The target is a probable polysaccharide deacetylase, pdaA, from Dermatophilaceae: MRTSGGRRKAITAAAITGLVVASIGTATTSQAAPKETRKPTATTSAAAAKPVAKPSSKTKKNSKVVYLTFDDGPSPKYTPQVLNLLKQHNAKATFFVLGGNAKNNPSLIKQIRAGGHAIGNHTYTHPWLTKIAPNRIANELTSTDAAIGSRTSCMRPPGGFVNQTVRNAVAKQGKKVVMWTVDASDWSRPGVNTIVNRVMKNTRNGSIVLMHDGGGPRSQSVAALGQVLPKLAKAGYRFETLPQCR

The starting design is a 93-residue minibinder: MEEEFEKAVKNATSKDIDLFIELLREWVKEGDADLDSSSIGKALKEKSEKLLELYKRIVKGDDNISDEDVRELMKVFAQHDISFFKYFLERRK

A model of the two together, with the target as the first chain:
Amino acid sequence: MRTSGGRRKAITAAAITGLVVASIGTATTSQAAPKETRKPTATTSAAAAKPVAKPSSKTKKNSKVVYLTFDDGPSPKYTPQVLNLLKQHNAKATFFVLGGNAKNNPSLIKQIRAGGHAIGNHTYTHPWLTKIAPNRIANELTSTDAAIGSRTSCMRPPGGFVNQTVRNAVAKQGKKVVMWTVDASDWSRPGVNTIVNRVMKNTRNGSIVLMHDGGGPRSQSVAALGQVLPKLAKAGYRFETLPQCR
Amino acid sequence: MEEEFEKAVKNATSKDIDLFIELLREWVKEGDADLDSSSIGKALKEKSEKLLELYKRIVKGDDNISDEDVRELMKVFAQHDISFFKYFLERRK
């Protein structure tokens, strides 16, 4: 006879149907534009103008910049895959690392640096900074710099939770707060195609793209990055580290 | 958003708690976290070694855990594993 207040039934083989959402990712909104050819209009040259440097296809390439950023790493499983993809595309990015993960993975910190990427501070334990005192905010930042093995110039607040108290505490540590302009929402695991479409639709010159390389299952993030890199490059983007994090 | 996380923990039903556990097990299985030395593991240990042990029991498939104990775990996750807690809230809908 059982009257305990504990949990009794477990669904041991519960397949979380959230993985099936990937079957919806085949929806493309692209449309084939009909080919339209215009006859050239003959125009008589009026005068010898100063040579206007005709942009070559090479100088038009990479005329835009995008700042890819990755939160919550390093992860032994995913950060090497992200680094490999970035290398394959001659891309640089910025990694906002957690102190706990940096402490556990010092060789991955070295690999991020060796790849020419920037490292920002993402706190040690990923707390709500708006819910803790300024001296604890300072400790989260300084302990993470110690785990990284260098003083970082930028940080990103966990969850984007920020107020003036947090900004003041971060500034006292000589750091800049970095938010984002494009949220891939890869953390929600919506399907690879959904992540790719969000990034491609919303990225503009100077965009700061939020993605994740740690802190949870990131197989969709990695797969989406593999598609995003060549698509953005074809769209004329170069991939740089954040200036605030140099 | 902070207030929404706190309310979600306070008002979590048994169904919400079951979902939290199911998603947490899959999250860890597919992730790459050393439970003891990860950022969430450190946060749990700083709060209580009992909470860190509870987390490990849940991940290993122990179902003999009260809703009250899981709710205490959820409080730490809401404050320290924001990606997972957002993921949970989105799936609860």

The site is mostly loops. The binder lies across the target's Y124 to W128 stretch and reaches N104, W187 and the G215 to P217 loop. Below, edited residues are the binder's, and their contact partners are the target's. Every structure, and every gain, loss or tie, is computed rather than measured.

## Design 1: E2→Q + I82→H + S83→N

E2 packs against W128 and K131 and hydrogen-bonds to T130. I82 sits among H126, W128, P158 and F161, while S83 only grazes D72, W187, H212 and R218.

The edits are predicted to strengthen binding greatly, making this the current lead. Q2 keeps the old contacts, and H82 keeps all but F161. N83 rests on W187 and hydrogen-bonds to H212. Its longer, neutral amide plausibly bridges a gap that serine leaves, though no edit can be credited alone.

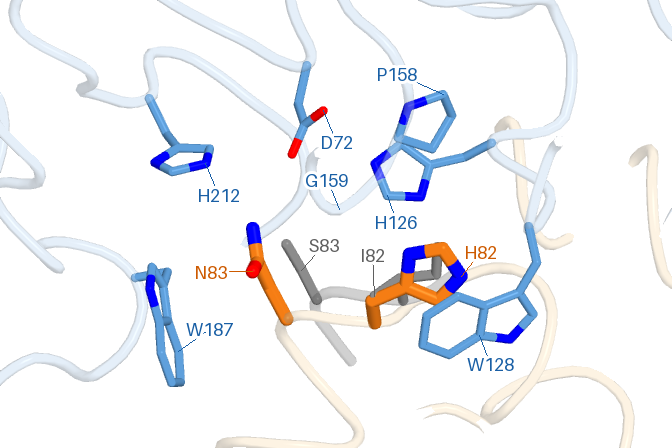
I82→H + S83→N near the target's H126, W128, W187 and H212, with old side chains gray, new ones orange and target residues blue. In every panel, a dashed line is a polar contact in that particular model; a bond that most other predictions lack is treated as absent in the text.

## Design 2: D18→E + D32→T + S39→N

D18 forms a salt bridge with R7, and D32 hydrogen-bonds to S75 and the K77 backbone. S39, in helix 3, touches L98 and T125 and bonds to the Y124 backbone.

By the model, this design is far less likely to bind. All those polar links disappear, and the binder's H80 loosens its hold on T125. The combined losses may be responsible, or asparagine may be too bulky at 39.

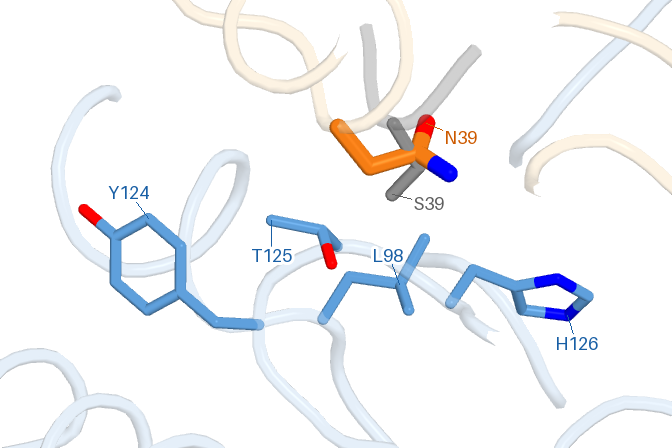
S39→N beside the target's L98, Y124 and T125.

## Design 3: R25→F + S37→T + E46→Y

R25 brushes I11, and the loop residue S37 packs and hydrogen-bonds against N104. E46 lies near the like-charged E140.

Together, the edits are predicted to destabilize the complex severely. T37 still holds N104, F25 only brushes I11, and Y46 finds no steady partner. The binder shifts and its H80 loses contacts with T125, but the cause is unclear.

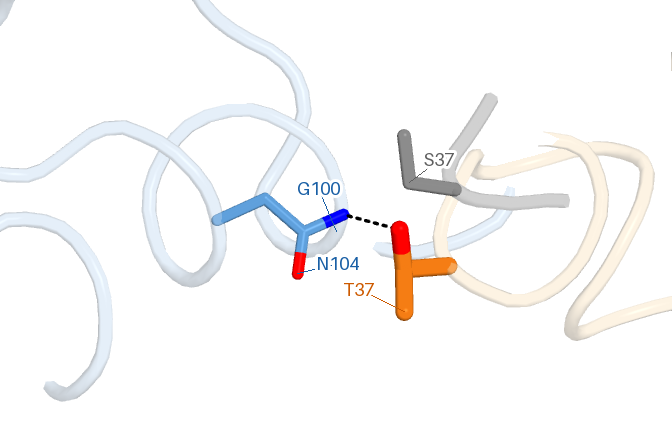
S37→T beside the target's G100 and N104.

## Design 4: S37→G

This edit removes the serine side chain that lies against N104.

It is predicted to stabilize the complex, and the design becomes the current lead. G37 bonds to N104 through its backbone, while the binder's S39 gains a backbone hydrogen bond to N101 and leaves T125. Glycine's flexibility probably lets the loop settle more comfortably.

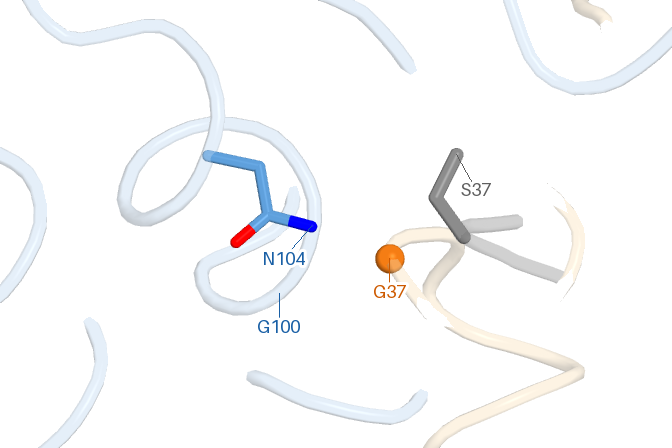
S37→G beside the target's G100 and N104.

## Design 5: N64→D + I65→L + D81→A

All are loop positions. N64 skims G5, G6 and R7, the I65 backbone bonds to R2, and D81 grazes G215.

Predicted binding weakens. L65 trades R2 for packing on R8, D64 stays marginal, and A81 has no steady contact. Aspartate just before a helix often caps it, so losing D81 might unsettle the binder's helix 6.

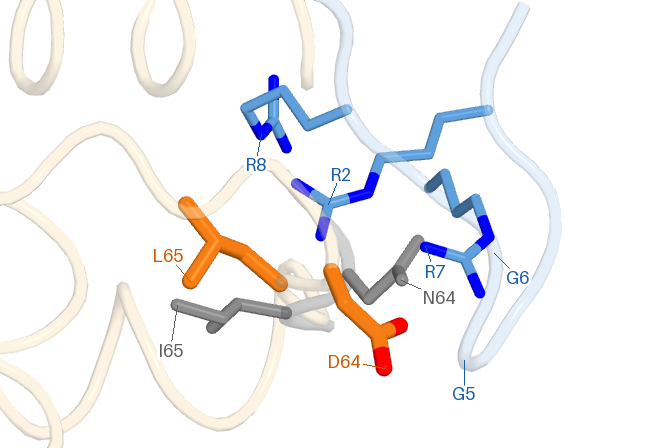
N64→D + I65→L near the target's R2 and G5 to R8.

## Design 6: I65→L

Here the leucine is tried alone, replacing the isoleucine whose backbone bonds to R2.

Predicted binding is essentially unchanged, so the current lead stays. L65 only grazes R2 and R8, suggesting that the backbone bond is dispensable.

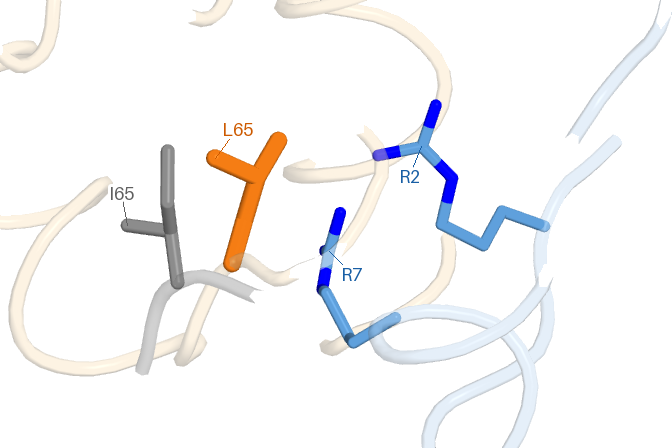
I65→L near the target's R2 and R7.

## Design 7: S14→L + E22→Q + N83→E

S14 and E22 lightly touch R8 and I11, respectively. N83 rests on W187 and bonds to H212.

The model makes this design less likely to bind. L14 and Q22 add no contacts. E83 keeps both partners and gains a salt bridge with R218, but sits close to the negative D72. That repulsion may outweigh the bridge, although the other edits could contribute.

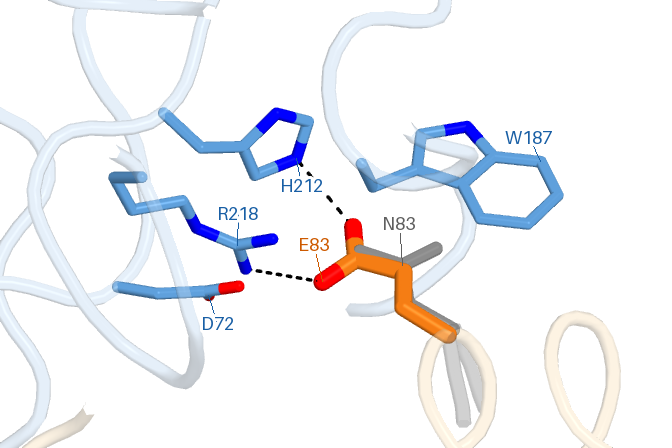
N83→E among the target's D72, W187, H212 and R218.

## Design 8: N64→D

The only edit is to the asparagine that skims G5, G6 and R7.

The complex is predicted to be about as stable as before, and the edit is not kept. D64 merely brushes R7. With both N64→D and I65→L neutral alone, design 5's loss points to D81→A or to the combination.

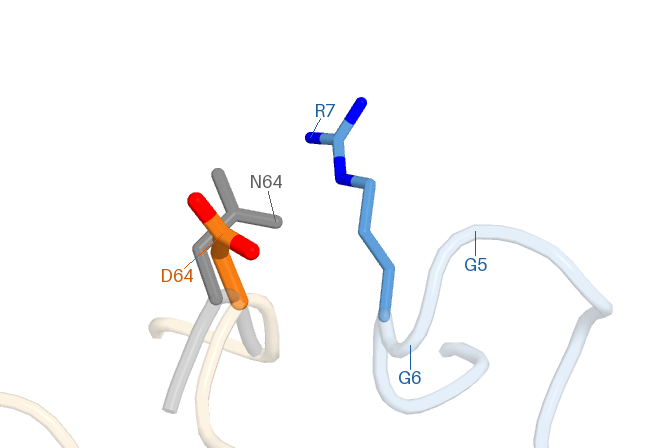
N64→D near the target's G5, G6 and R7.

## Design 9: S39→A + G41→A + I65→L + Q79→E

S39 touches L98 and hydrogen-bonds with N101 and Y124. G41 has no steady partner, I65 bonds to R2, and Q79 grazes H126, P127 and W128.

This set is predicted to strengthen binding and becomes the current lead. A39 gives up the hydrogen bonds and nestles against L98 and T125. A41 and L65 make no steady contact, and E79 stays peripheral. Alanine favors helices, so the edits at 39 and 41 may firm up helix 3, though neither is tested alone.

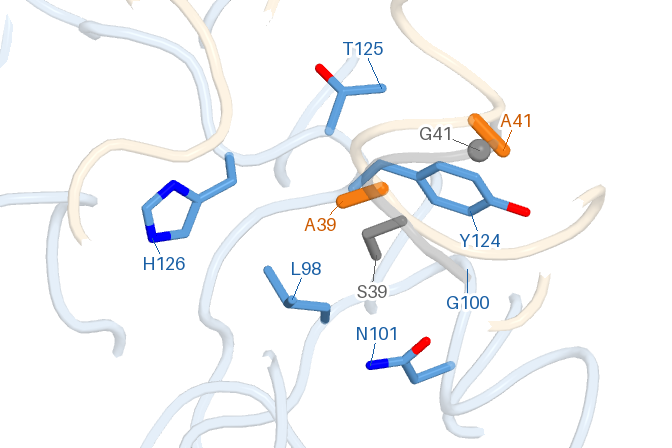
S39→A + G41→A near the target's L98, N101, Y124 and T125.

## Design 10: E26→H + N64→K + L65→I + H82→F

E26 brushes I16 and P217, while N64 and L65 lack steady partners. H82 lies against H126, W128 and P158.

Predicted binding falls sharply. Yet F82 adds P127, G159 and F161, and I65 gains a backbone bond to R8. H26 and K64 remain marginal, and the binder's E90 leaves W187. The contacts do not explain the drop: touching more of the target need not mean fitting it better.

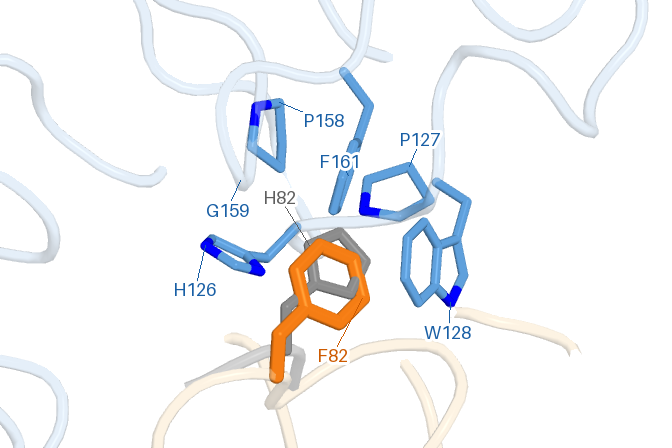
H82→F among the target's H126, W128, P158 and F161.

## Design 11: A43→K

A43, in helix 3, makes only light contact with T125.

The design is far less likely to bind, by the model, which cannot place it reliably on the target. A long, charged side chain probably has no room where this helix approaches T125.

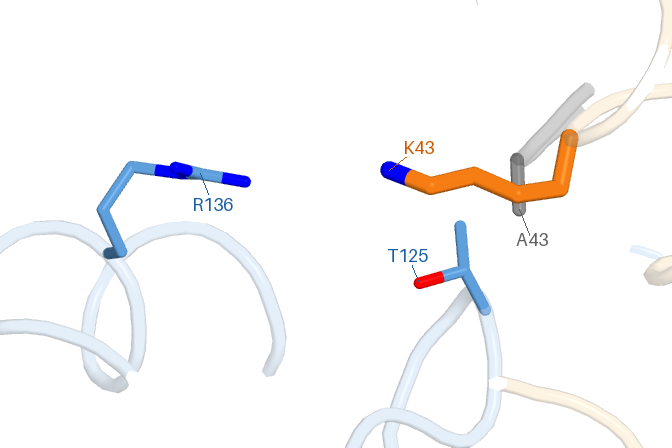
A43→K near the target's T125 and R136.

## Design 12: F5→L + I17→Q + A39→G + D63→G

F5 packs against W128, and A39 against L98 and T125. I17 has no steady partner, and D63 skims G6 and R7.

These edits are predicted to destabilize the complex. L5 still meets W128, Q17 gains hydrogen bonds to R2, and G63 stays marginal. G39 loses alanine's packing, and glycine may also loosen the helix, but the blame cannot be assigned.

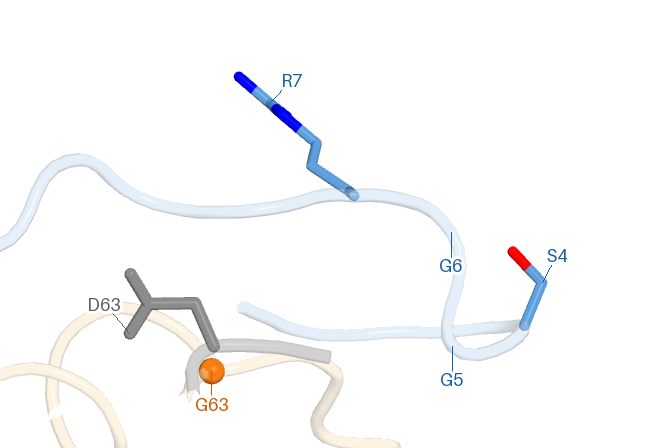
D63→G near the target's S4 to R7.

## Design 13: Q2→M + W27→V + A39→S + H80→Y

Q2 leans on W128 and K131, and A39 on L98 and T125. W27 covers G216 and P217 and bonds to the G215 backbone. H80 hydrogen-bonds with T125 and H126 and packs against T125 and P127.

Binding is predicted to weaken drastically, with no dependable placement of the binder. Valine cannot reproduce tryptophan's hydrogen bond, and tyrosine may overfill histidine's spot. Either could be responsible.

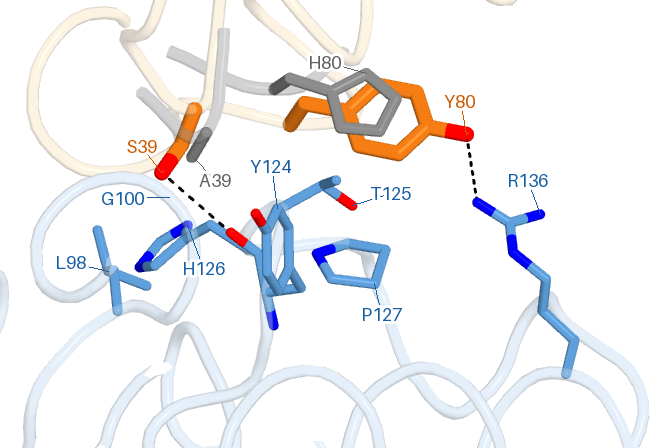
H80→Y + A39→S near the target's L98 and Y124 to P127.

## Design 14: K86→E

K86, in helix 6, rests against W187.

Reversing its charge leaves predicted binding about level, and the current lead stands. E86 rests on W187 too, so this contact probably depends on the side chain's carbon stem more than its charge.

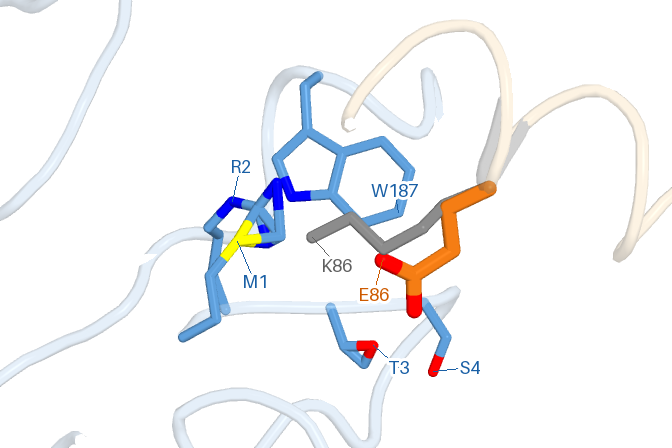
K86→E near the target's W187 and M1 to S4, with the old binder laid onto the new pose.

## Design 15: W27→V

This isolates the edit to the tryptophan that spans G215, G216 and P217.

The complex is predicted to be far less stable. V27 keeps only P217, and the binder shifts. The large ring and its NH donor appear to anchor this side of the interface. This edit alone could explain much of design 13's loss, leaving the effect of H80→Y unresolved.

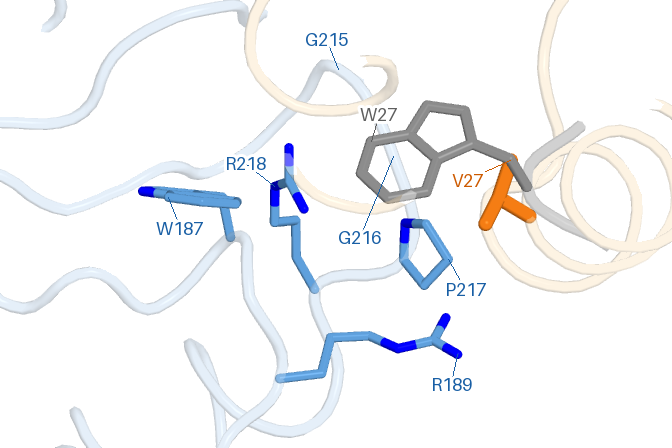
W27→V beside the target's G215, G216 and P217.

## What this target wants

The best overall is design 9, which carries E2→Q + S37→G + S39→A + G41→A + I65→L + Q79→E + I82→H + S83→N and is predicted to bind far better than the start: MQEEFEKAVKNATSKDIDLFIELLREWVKEGDADLDGSAIAKALKEKSEKLLELYKRIVKGDDNLSDEDVRELMKVFAEHDHNFFKYFLERRK

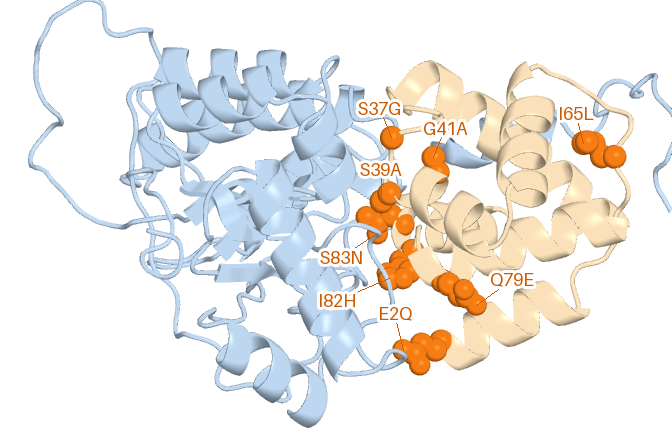
The final complex, with the target pale blue, the binder pale orange and side chains that differ from the start as orange spheres.

The predictions favor tryptophan at binder position 27 to cover the target's G215 to P217 loop. They favor small residues facing the target's N104, L98 and T125: glycine at 37 and alanine at 43, and probably alanine at 39.

With less certainty, since these edits come in groups, they favor histidine at 82 against the target's H126, W128 and P158, and a neutral amide at 83 to reach its W187 and H212. The binder's H80 holds the target's T125 to P127, while its M1, Q2 and F5 pack on the target's W128. These contacts look worth preserving.

The modelled complex tolerates D64, L65 and either charge at 86. The clearest things to avoid are shrinking the binder's W27 and putting a long, charged side chain at 43. An acid at 83, near the target's D72, and removal of the binder's D81 also look risky.